# Mutating a nanobody against a Mucilaginibacter PepSY-like protein

The target was a putative beta-lactamase-inhibitor-like PepSY-like domain-containing protein from Mucilaginibacter.

Target sequence: MKKVLILISIFTLSFGFYAKAQYIGTGDLPADITQDFSAKYPNMTRVDWEKDGKHYKATFNVEQFAHQLVYDQNGKMISQQFGLPVSSLPADVFDGLKKNFPELKITEASQVEEKGKVSYKLSLADETGSEKVIMAPDGRVIRTIIDQQ

Starting nanobody, numbered sequentially like the target: QVQLQESGGGLVQAGGSLRLSCTVSGRIRKHSAMGWFRQAAGKGREFVAAMNLADGSTYHTDSVKGRFTISKDSAKNTMYLQMNSLKPEDTAVYYCAHSRIKNFNPDEGVYPNWGQGTQVTVSS

Predicted structure:
Amino acid sequence: MKKVLILISIFTLSFGFYAKAQYIGTGDLPADITQDFSAKYPNMTRVDWEKDGKHYKATFNVEQFAHQLVYDQNGKMISQQFGLPVSSLPADVFDGLKKNFPELKITEASQVEEKGKVSYKLSLADETGSEKVIMAPDGRVIRTIIDQQ
Amino acid sequence: QVQLQESGGGLVQAGGSLRLSCTVSGRIRKHSAMGWFRQAAGKGREFVAAMNLADGSTYHTDSVKGRFTISKDSAKNTMYLQMNSLKPEDTAVYYCAHSRIKNFNPDEGVYPNWGQGTQVTVSS
Repeated sequence: MKKVLILISIFTLSFGFYAKAQYIGTGDLPADITQDFSAKYPNMTRVDWEKDGKHYKATFNVEQFAHQLVYDQNGKMISQQFGLPVSSLPADVFDGLKKNFPELKITEASQVEEKGKVSYKLSLADETGSEKVIMAPDGRVIRTIIDQQ
Repeated sequence: QVQLQESGGGLVQAGGSLRLSCTVSGRIRKHSAMGWFRQAAGKGREFVAAMNLADGSTYHTDSVKGRFTISKDSAKNTMYLQMNSLKPEDTAVYYCAHSRIKNFNPDEGVYPNWGQGTQVTVSS
């Protein structure tokens, strides 16, 4: 996916921002976001930033694992998601998957943290298709999501 | 991919009966669940009934027990909801849903796959 978006206004015409996400450069981030991100990921240089309303989303990789962070405009991280090895899942999550989805394989795993609550987002598949399941750390199924490709 | 299509809705007088059908296209694994939910105007979607496809066990919400019966015809790839002794408060859009979850769960959030809905209107 190509994106080269630096928000430079060279027209005197008023352009309203629509409610769609926009890719932005690091120079367009609120300083509190830049400060918090640099403290947590001091050597990370390849980060895709998007602005969506008053929220800012970072997308990047640490090694082979995708990371997504969402900040509010005041520099507070309000959610984070990152990929992890399937072997790193809590035992209760494995047990919950075996109990509830015994015929599906885990193909991807990520940890989600939002408002201090941890959950696991798991991609499951068999020969007929795939879906995502959100699971609590204790193995309870919270939600399932159709994988749209 | 599983696709679901409801039919059999309509207008019926209180005390009457209707049978809803949910026709399934695509492959369904036996360790999965089919369910019926309904949504009255201005309200959230609520659980009505479900069937575990592996063992045929069924679950019904209390307000429909004894009046509604979920069943299936595996040869026609169709699930049914027989609705008897209908009341005006049963008026809603009825949705068929499928989940690959094995164990019973009445939460709509664990059903990722839905039909388009069929309107049932019960007049007094």

Every structure and binding effect described here was computed, not measured in an experiment.

## P112G

With P112G in place, the binder appeared in the model to underperform the starting design. Its CDR3 proline had rested against the target's T144, I145 and I146, and the variant had no reliable pose. Glycine removes both the ring's packing surface and its restraint on the backbone, and either may have mattered.

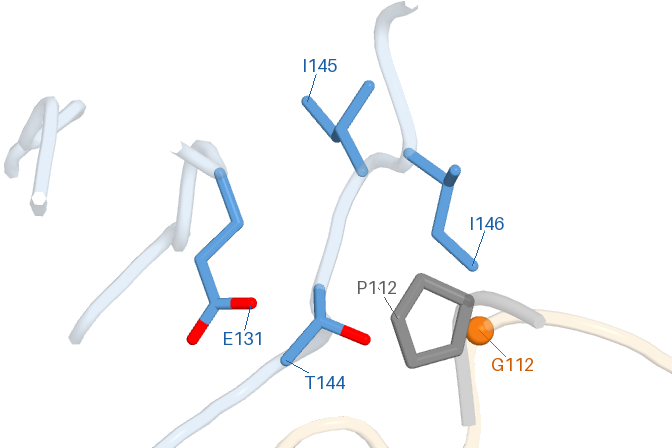
P112G near the target's E131, T144, I145 and I146, with the old side chain in gray, the new one in orange and target residues in blue. The close-ups each come from a single predicted structure, whose polar contacts are dashed; the text counts only contacts that most of the models share.

## Y111E

Y111E was predicted to be unfavorable for binding. This CDR3 tyrosine had only grazed the target's T144, so direct contacts do not explain why glutamate left the pose uncertain. The aromatic ring may have supported the loop itself.

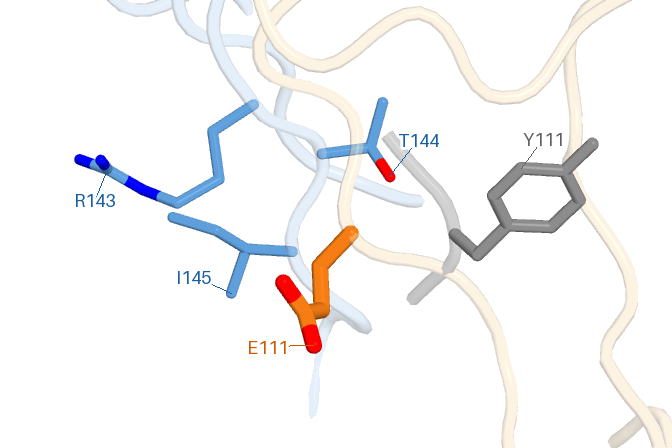
Y111E, overlaid on the earlier pose, near the target's R143, T144 and I145.

## I101Y

Predicted binding went down with I101Y. The CDR3 isoleucine had nestled against the target's N100, F101 and V141, a largely nonpolar patch. The model could not place the variant with confidence, perhaps because tyrosine was too large or too polar for that spot.

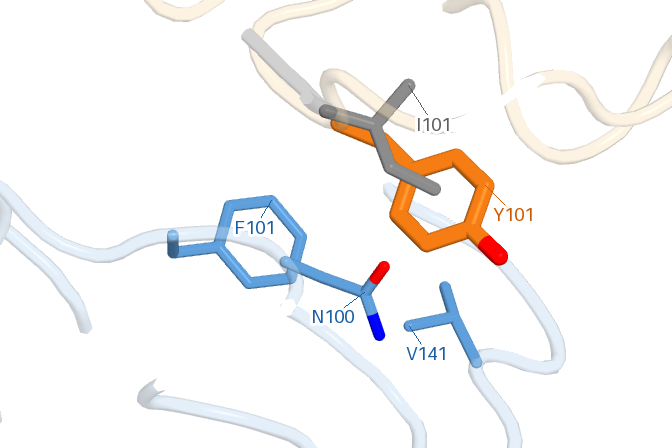
I101Y beside the target's N100, F101 and V141.

## I101K+P112I

The binder with I101K+P112I was predicted to underperform the current lead, still the starting design. No dependable pose emerged. Lysine brought a charge to the position facing the target's F101 and V141, while isoleucine kept position 112 hydrophobic but gave up proline's rigidity. Either could have been responsible.

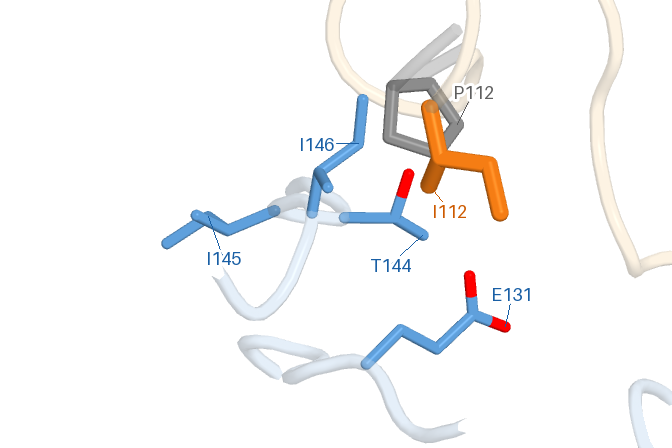
P112I, overlaid on the earlier pose, near the target's E131, T144, I145 and I146.

## V110P

Next to the current lead, the V110P variant was expected to bind worse. The CDR3 valine had leaned on the target's V141 and hydrogen-bonded to T144 through its backbone. Proline lacks a backbone NH and restricts the chain's shape, which may explain why this variant found no convincing pose.

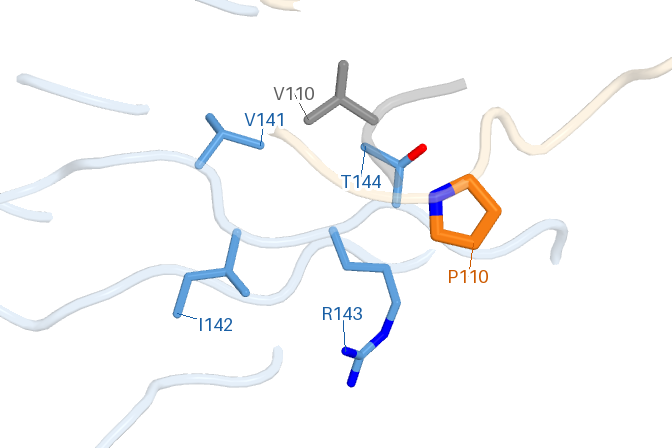
V110P, overlaid on the earlier pose, near the target's V141, I142, R143 and T144.

## R27K+R100K+I101F+P112A

With R27K+R100K+I101F+P112A in place, modelled binding fell below the current lead's. The binder's R27, in CDR1, had barely reached the target's T128. R100, in CDR3, had done more, forming a salt bridge with the target's D126, hydrogen-bonding to T128 and lying against L104 and E131.

Lysine keeps the charge but lacks arginine's broad hydrogen-bonding tip. With the packing residues at 101 and 112 also replaced and the pose unresolved, no single cause stood out.

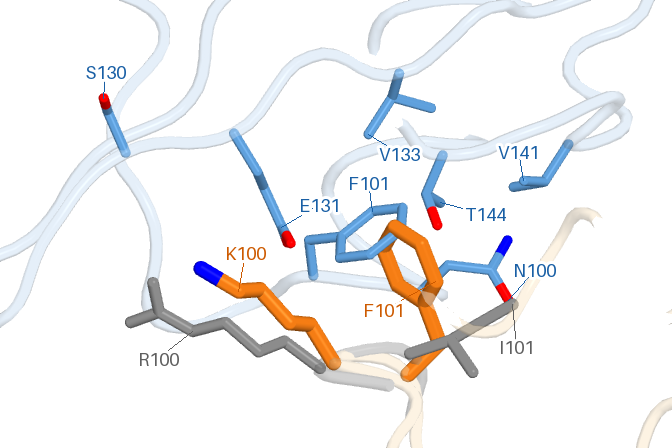
R100K and I101F, overlaid on the earlier pose, near the target's N100, F101, E131, V141 and T144.

## R29K+K102R+N103D+Y111S

R29K+K102R+N103D+Y111S had an unfavorable predicted effect. The binder's R29, in CDR1, had formed salt bridges with the target's E103, D126 and E127, while K102 and N103, in CDR3, had engaged the stretch around the target's K99 and N100.

The arginine and lysine swaps preserved charge, but N103D added an acid and Y111S removed an aromatic ring. Without a trustworthy pose, their effects could not be separated.

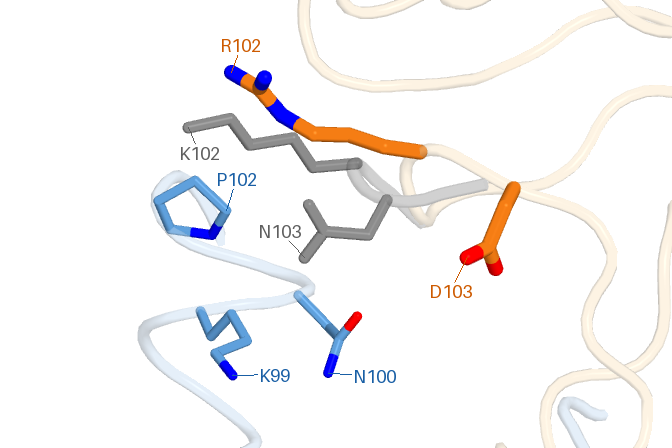
K102R and N103D, overlaid on the earlier pose, near the target's K99, N100 and P102.

## R27G+R29L+I101T+N105Q

Computed binding dropped with R27G+R29L+I101T+N105Q, and the variant's placement was uncertain. Leucine could not supply R29's salt bridges, and threonine offered less nonpolar surface than isoleucine to the target's F101 and V141. These were likelier causes than replacing the binder's R27 and N105, which had only brushed the target, though none was tested alone.

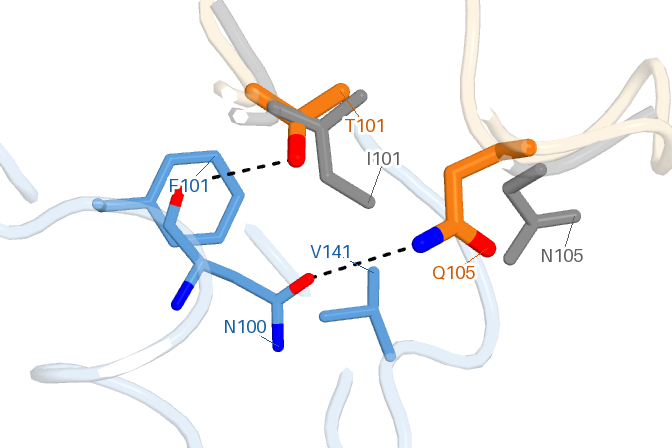
I101T and N105Q near the target's N100, F101 and V141.

## N103L

The binder with N103L was predicted to outbind the current lead, and took its place. The asparagine had touched the target's K99 and hydrogen-bonded to both its backbone and N100. Leucine gave up those bonds and packed against both residues. Elsewhere, the binder's R100 lost its hydrogen bond to the target's T128.

Lysine has a long hydrocarbon stem, so covering this part of the target's helix may have been worth more than hydrogen bonds that compete with water.

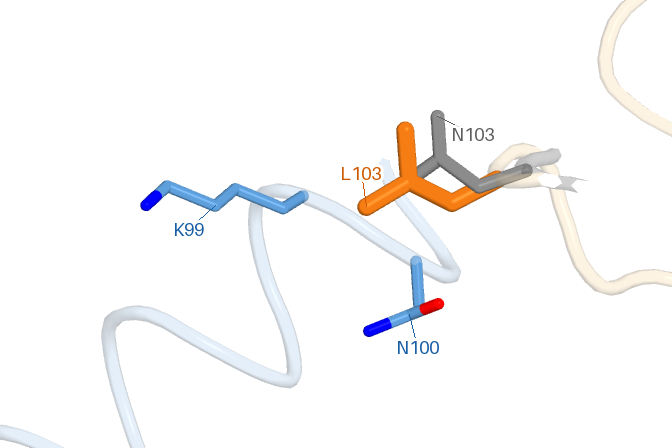
N103L beside the target's K99 and N100.

## V110L

Next to the current lead, now carrying N103L, the V110L variant was predicted to bind far worse. Valine's contacts with the target's V141 and T144 gave way to an uncertain pose. Leucine retains the backbone NH, so together with V110P this suggested a need for valine's compact, strand-favoring shape.

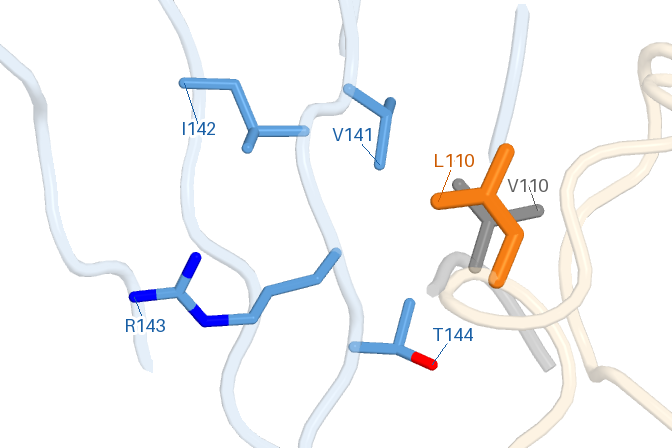
V110L near the target's V141, I142, R143 and T144.

## H31N+G109E

With H31N+G109E in place, the binder appeared in the model to outbind the current lead, and both mutations were kept. In CDR1, histidine had touched the target's P102 and E103. Asparagine let go of P102 but stayed against E103 and hydrogen-bonded to it.

In CDR3, glutamate preserved glycine's backbone pairing with the target's T144 and added packing against R143. The opposite charges may have helped, although no salt bridge appeared. Either mutation could have supplied the gain.

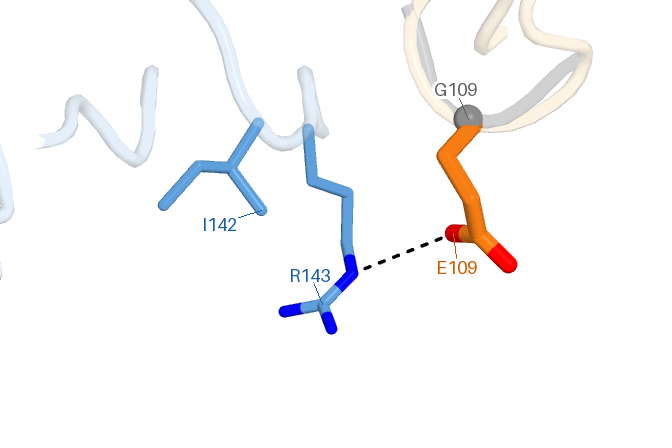
G109E beside the target's I142 and R143.

## R29E+R100Y+K102Y+N113S

R29E+R100Y+K102Y+N113S was strongly unfavorable for predicted binding, and gave no credible pose. Both of the binder's arginines that had paired with the target's D126 were gone, one replaced by an acid likely to repel it. The mutations also changed K102, beside the target's N100 and P102, and shortened N113, which had rested on I146. Charge mismatch was a plausible but unisolated cause.

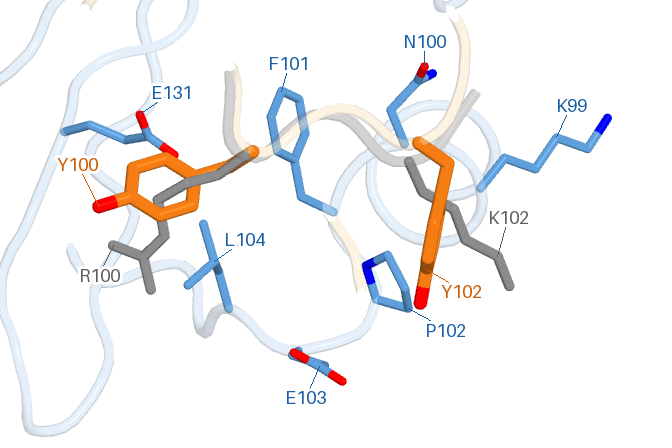
R100Y and K102Y, overlaid on the earlier pose, near the target's K99 to L104 and E131.

## Y111N

Predicted binding fell sharply with Y111N, and the pose was again unreliable. The tyrosine's faint contact with the target's T144 could not account for that. Since neutral asparagine and charged glutamate both hurt, the missing ring seemed a better explanation than charge.

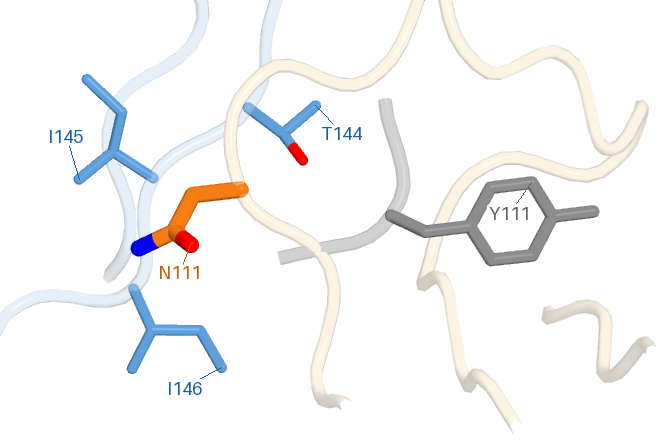
Y111N, overlaid on the earlier pose, near the target's T144, I145 and I146.

## R29Y+S99D+L103K+P112N

The binder with R29Y+S99D+L103K+P112N was expected to underperform the current lead by a wide margin. Tyrosine removed the charge facing the target's D126 and E127, and lysine put a positive charge where leucine had covered the target's K99. Proline's ring was also lost, and an acid replaced CDR3's S99, which had skimmed the target's T144. With no settled pose, any of these might have contributed.

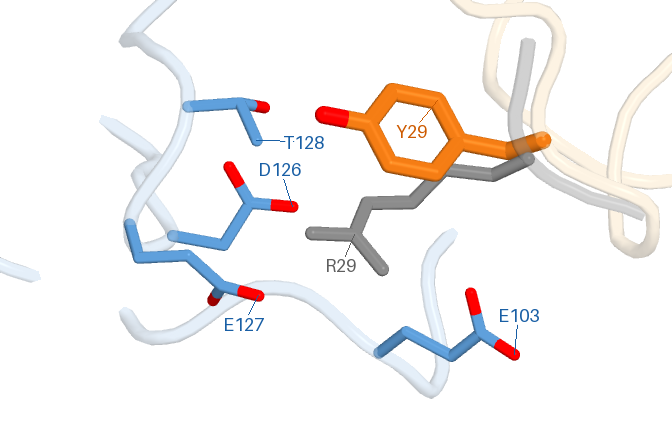
R29Y, overlaid on the earlier pose, near the target's E103, D126, E127 and T128.

## K102Y

Next to the current lead, the K102Y variant was predicted to bind about equally well, and it was not kept. Tyrosine preserved the backbone hydrogen bond with the target's N100 and the contact with P102, but no longer packed against N100.

Elsewhere, the binder's R29 settled against the target's L104, R100 bonded to the backbone of the target's G129, and N31 stopped packing on the target's E103. Position 102 seemed to depend more on its backbone than on its side chain.

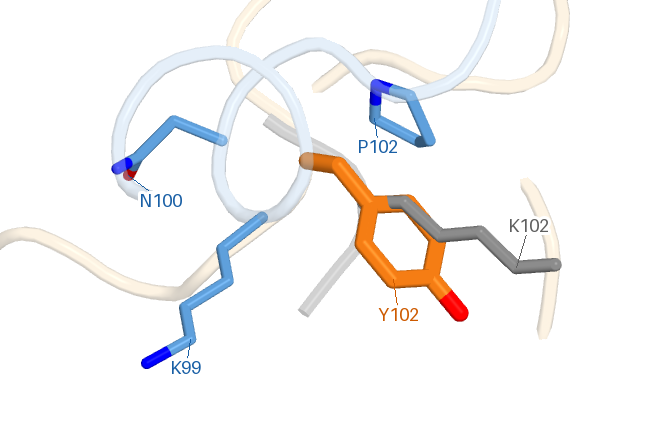
K102Y near the target's K99, N100 and P102.

## A33M+K102S+F104P+D107S

With A33M+K102S+F104P+D107S in place, modelled binding surpassed the current lead's, and all four mutations were carried forward. Serine at 102, like tyrosine, kept the backbone bond to the target's N100 and the contact with P102. Positions 33 in CDR1 and 104 in CDR3 had no consistent target contact before or after, and position 107 still only brushed the target's I142.

The CDR1 contacts shifted. R27 gained a hydrogen bond to the backbone of the target's E127. R29 lost its salt bridge with that residue but bonded to the backbone of the target's P102 and packed against L104, while N31 released the target's E103. Altered loop shape may have helped, but the mutated residues' own contacts did not explain the gain.

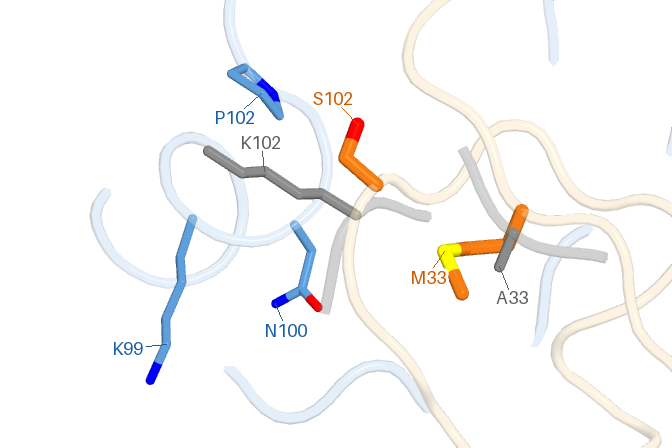
K102S and A33M, shown with the target's K99, N100 and P102.

## I101F+Y111L

I101F+Y111L was predicted to be highly unfavorable, leaving the pose in doubt. Phenylalanine added bulk where isoleucine had fitted against the target's N100, F101 and V141, and leucine removed the ring at 111. Both residues are hydrophobic, suggesting that shape mattered at one or both positions.

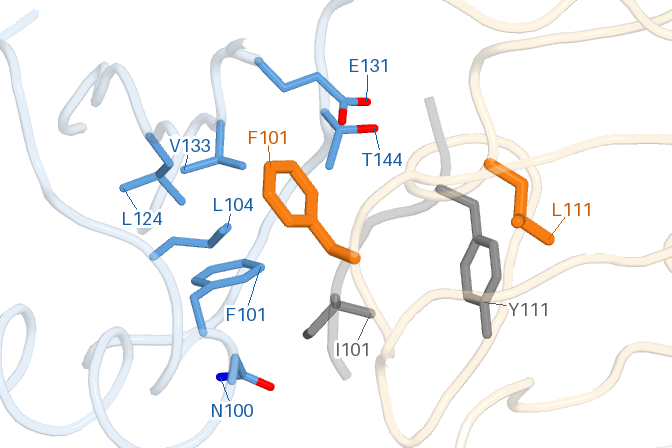
I101F and Y111L near the target's N100, F101, L104, E131 and T144.

## R29I+P112A

Computed binding dropped steeply with R29I+P112A. Isoleucine only skimmed the surface where arginine had formed a salt bridge with the target's D126, bonded to the backbone of P102 and packed against L104. Alanine still reached the target's I146 but lost proline's contacts with T144 and I145.

The binder's R100 and S102 picked up contacts, while R100 lost its bond to the target's G129 and L103 stopped packing on the target's N100. The gains apparently could not offset weaker contacts at both mutated positions.

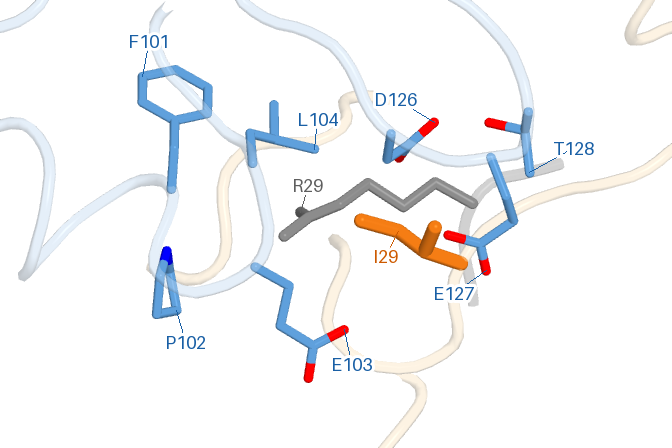
R29I near the target's P102, E103, L104, D126, E127 and T128.

## The final design

The best design overall carried H31N+A33M+K102S+N103L+F104P+D107S+G109E. It was predicted to bind far better than the starting nanobody, with a confidently modelled interface.

Final sequence: QVQLQESGGGLVQAGGSLRLSCTVSGRIRKNSMMGWFRQAAGKGREFVAAMNLADGSTYHTDSVKGRFTISKDSAKNTMYLQMNSLKPEDTAVYYCAHSRISLPNPSEEVYPNWGQGTQVTVSS

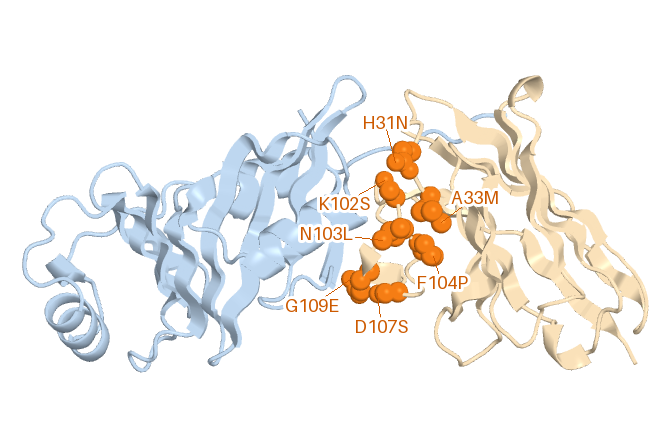
The final complex, with the target in pale blue, the binder in pale orange and side chains that differ from the start as orange spheres.

## What this target wants from a binder

The predictions favored arginines facing the target's acidic patch. In the final design, the binder's R29 and R100 both paired with the target's D126, R100 also reached E131, and R27 contacted E127 and T128. Every variant replacing R29 or R100 had weaker predicted binding, although each carried other mutations too.

Nonpolar packing seemed to need a close fit: the binder's I101 against the target's F101 and V141, V110 against V141, and P112 against T144 to I146, with N113 alongside. At binder position 103, leucine was favored over asparagine for covering the target's K99 and N100.

Backbone hydrogen bonds tied binder position 102 to the target's N100, and positions 109 and 110 to its T144. Position 102 accommodated lysine, tyrosine or serine, and glutamate at 109 fitted beside the target's R143.

The predictions argued against extra bulk at 101 or 110, proline at 110, glycine at 112, and giving up positive charge near the target's D126. They also favored keeping the binder's Y111, which hardly touched the target but may have held CDR3 in shape.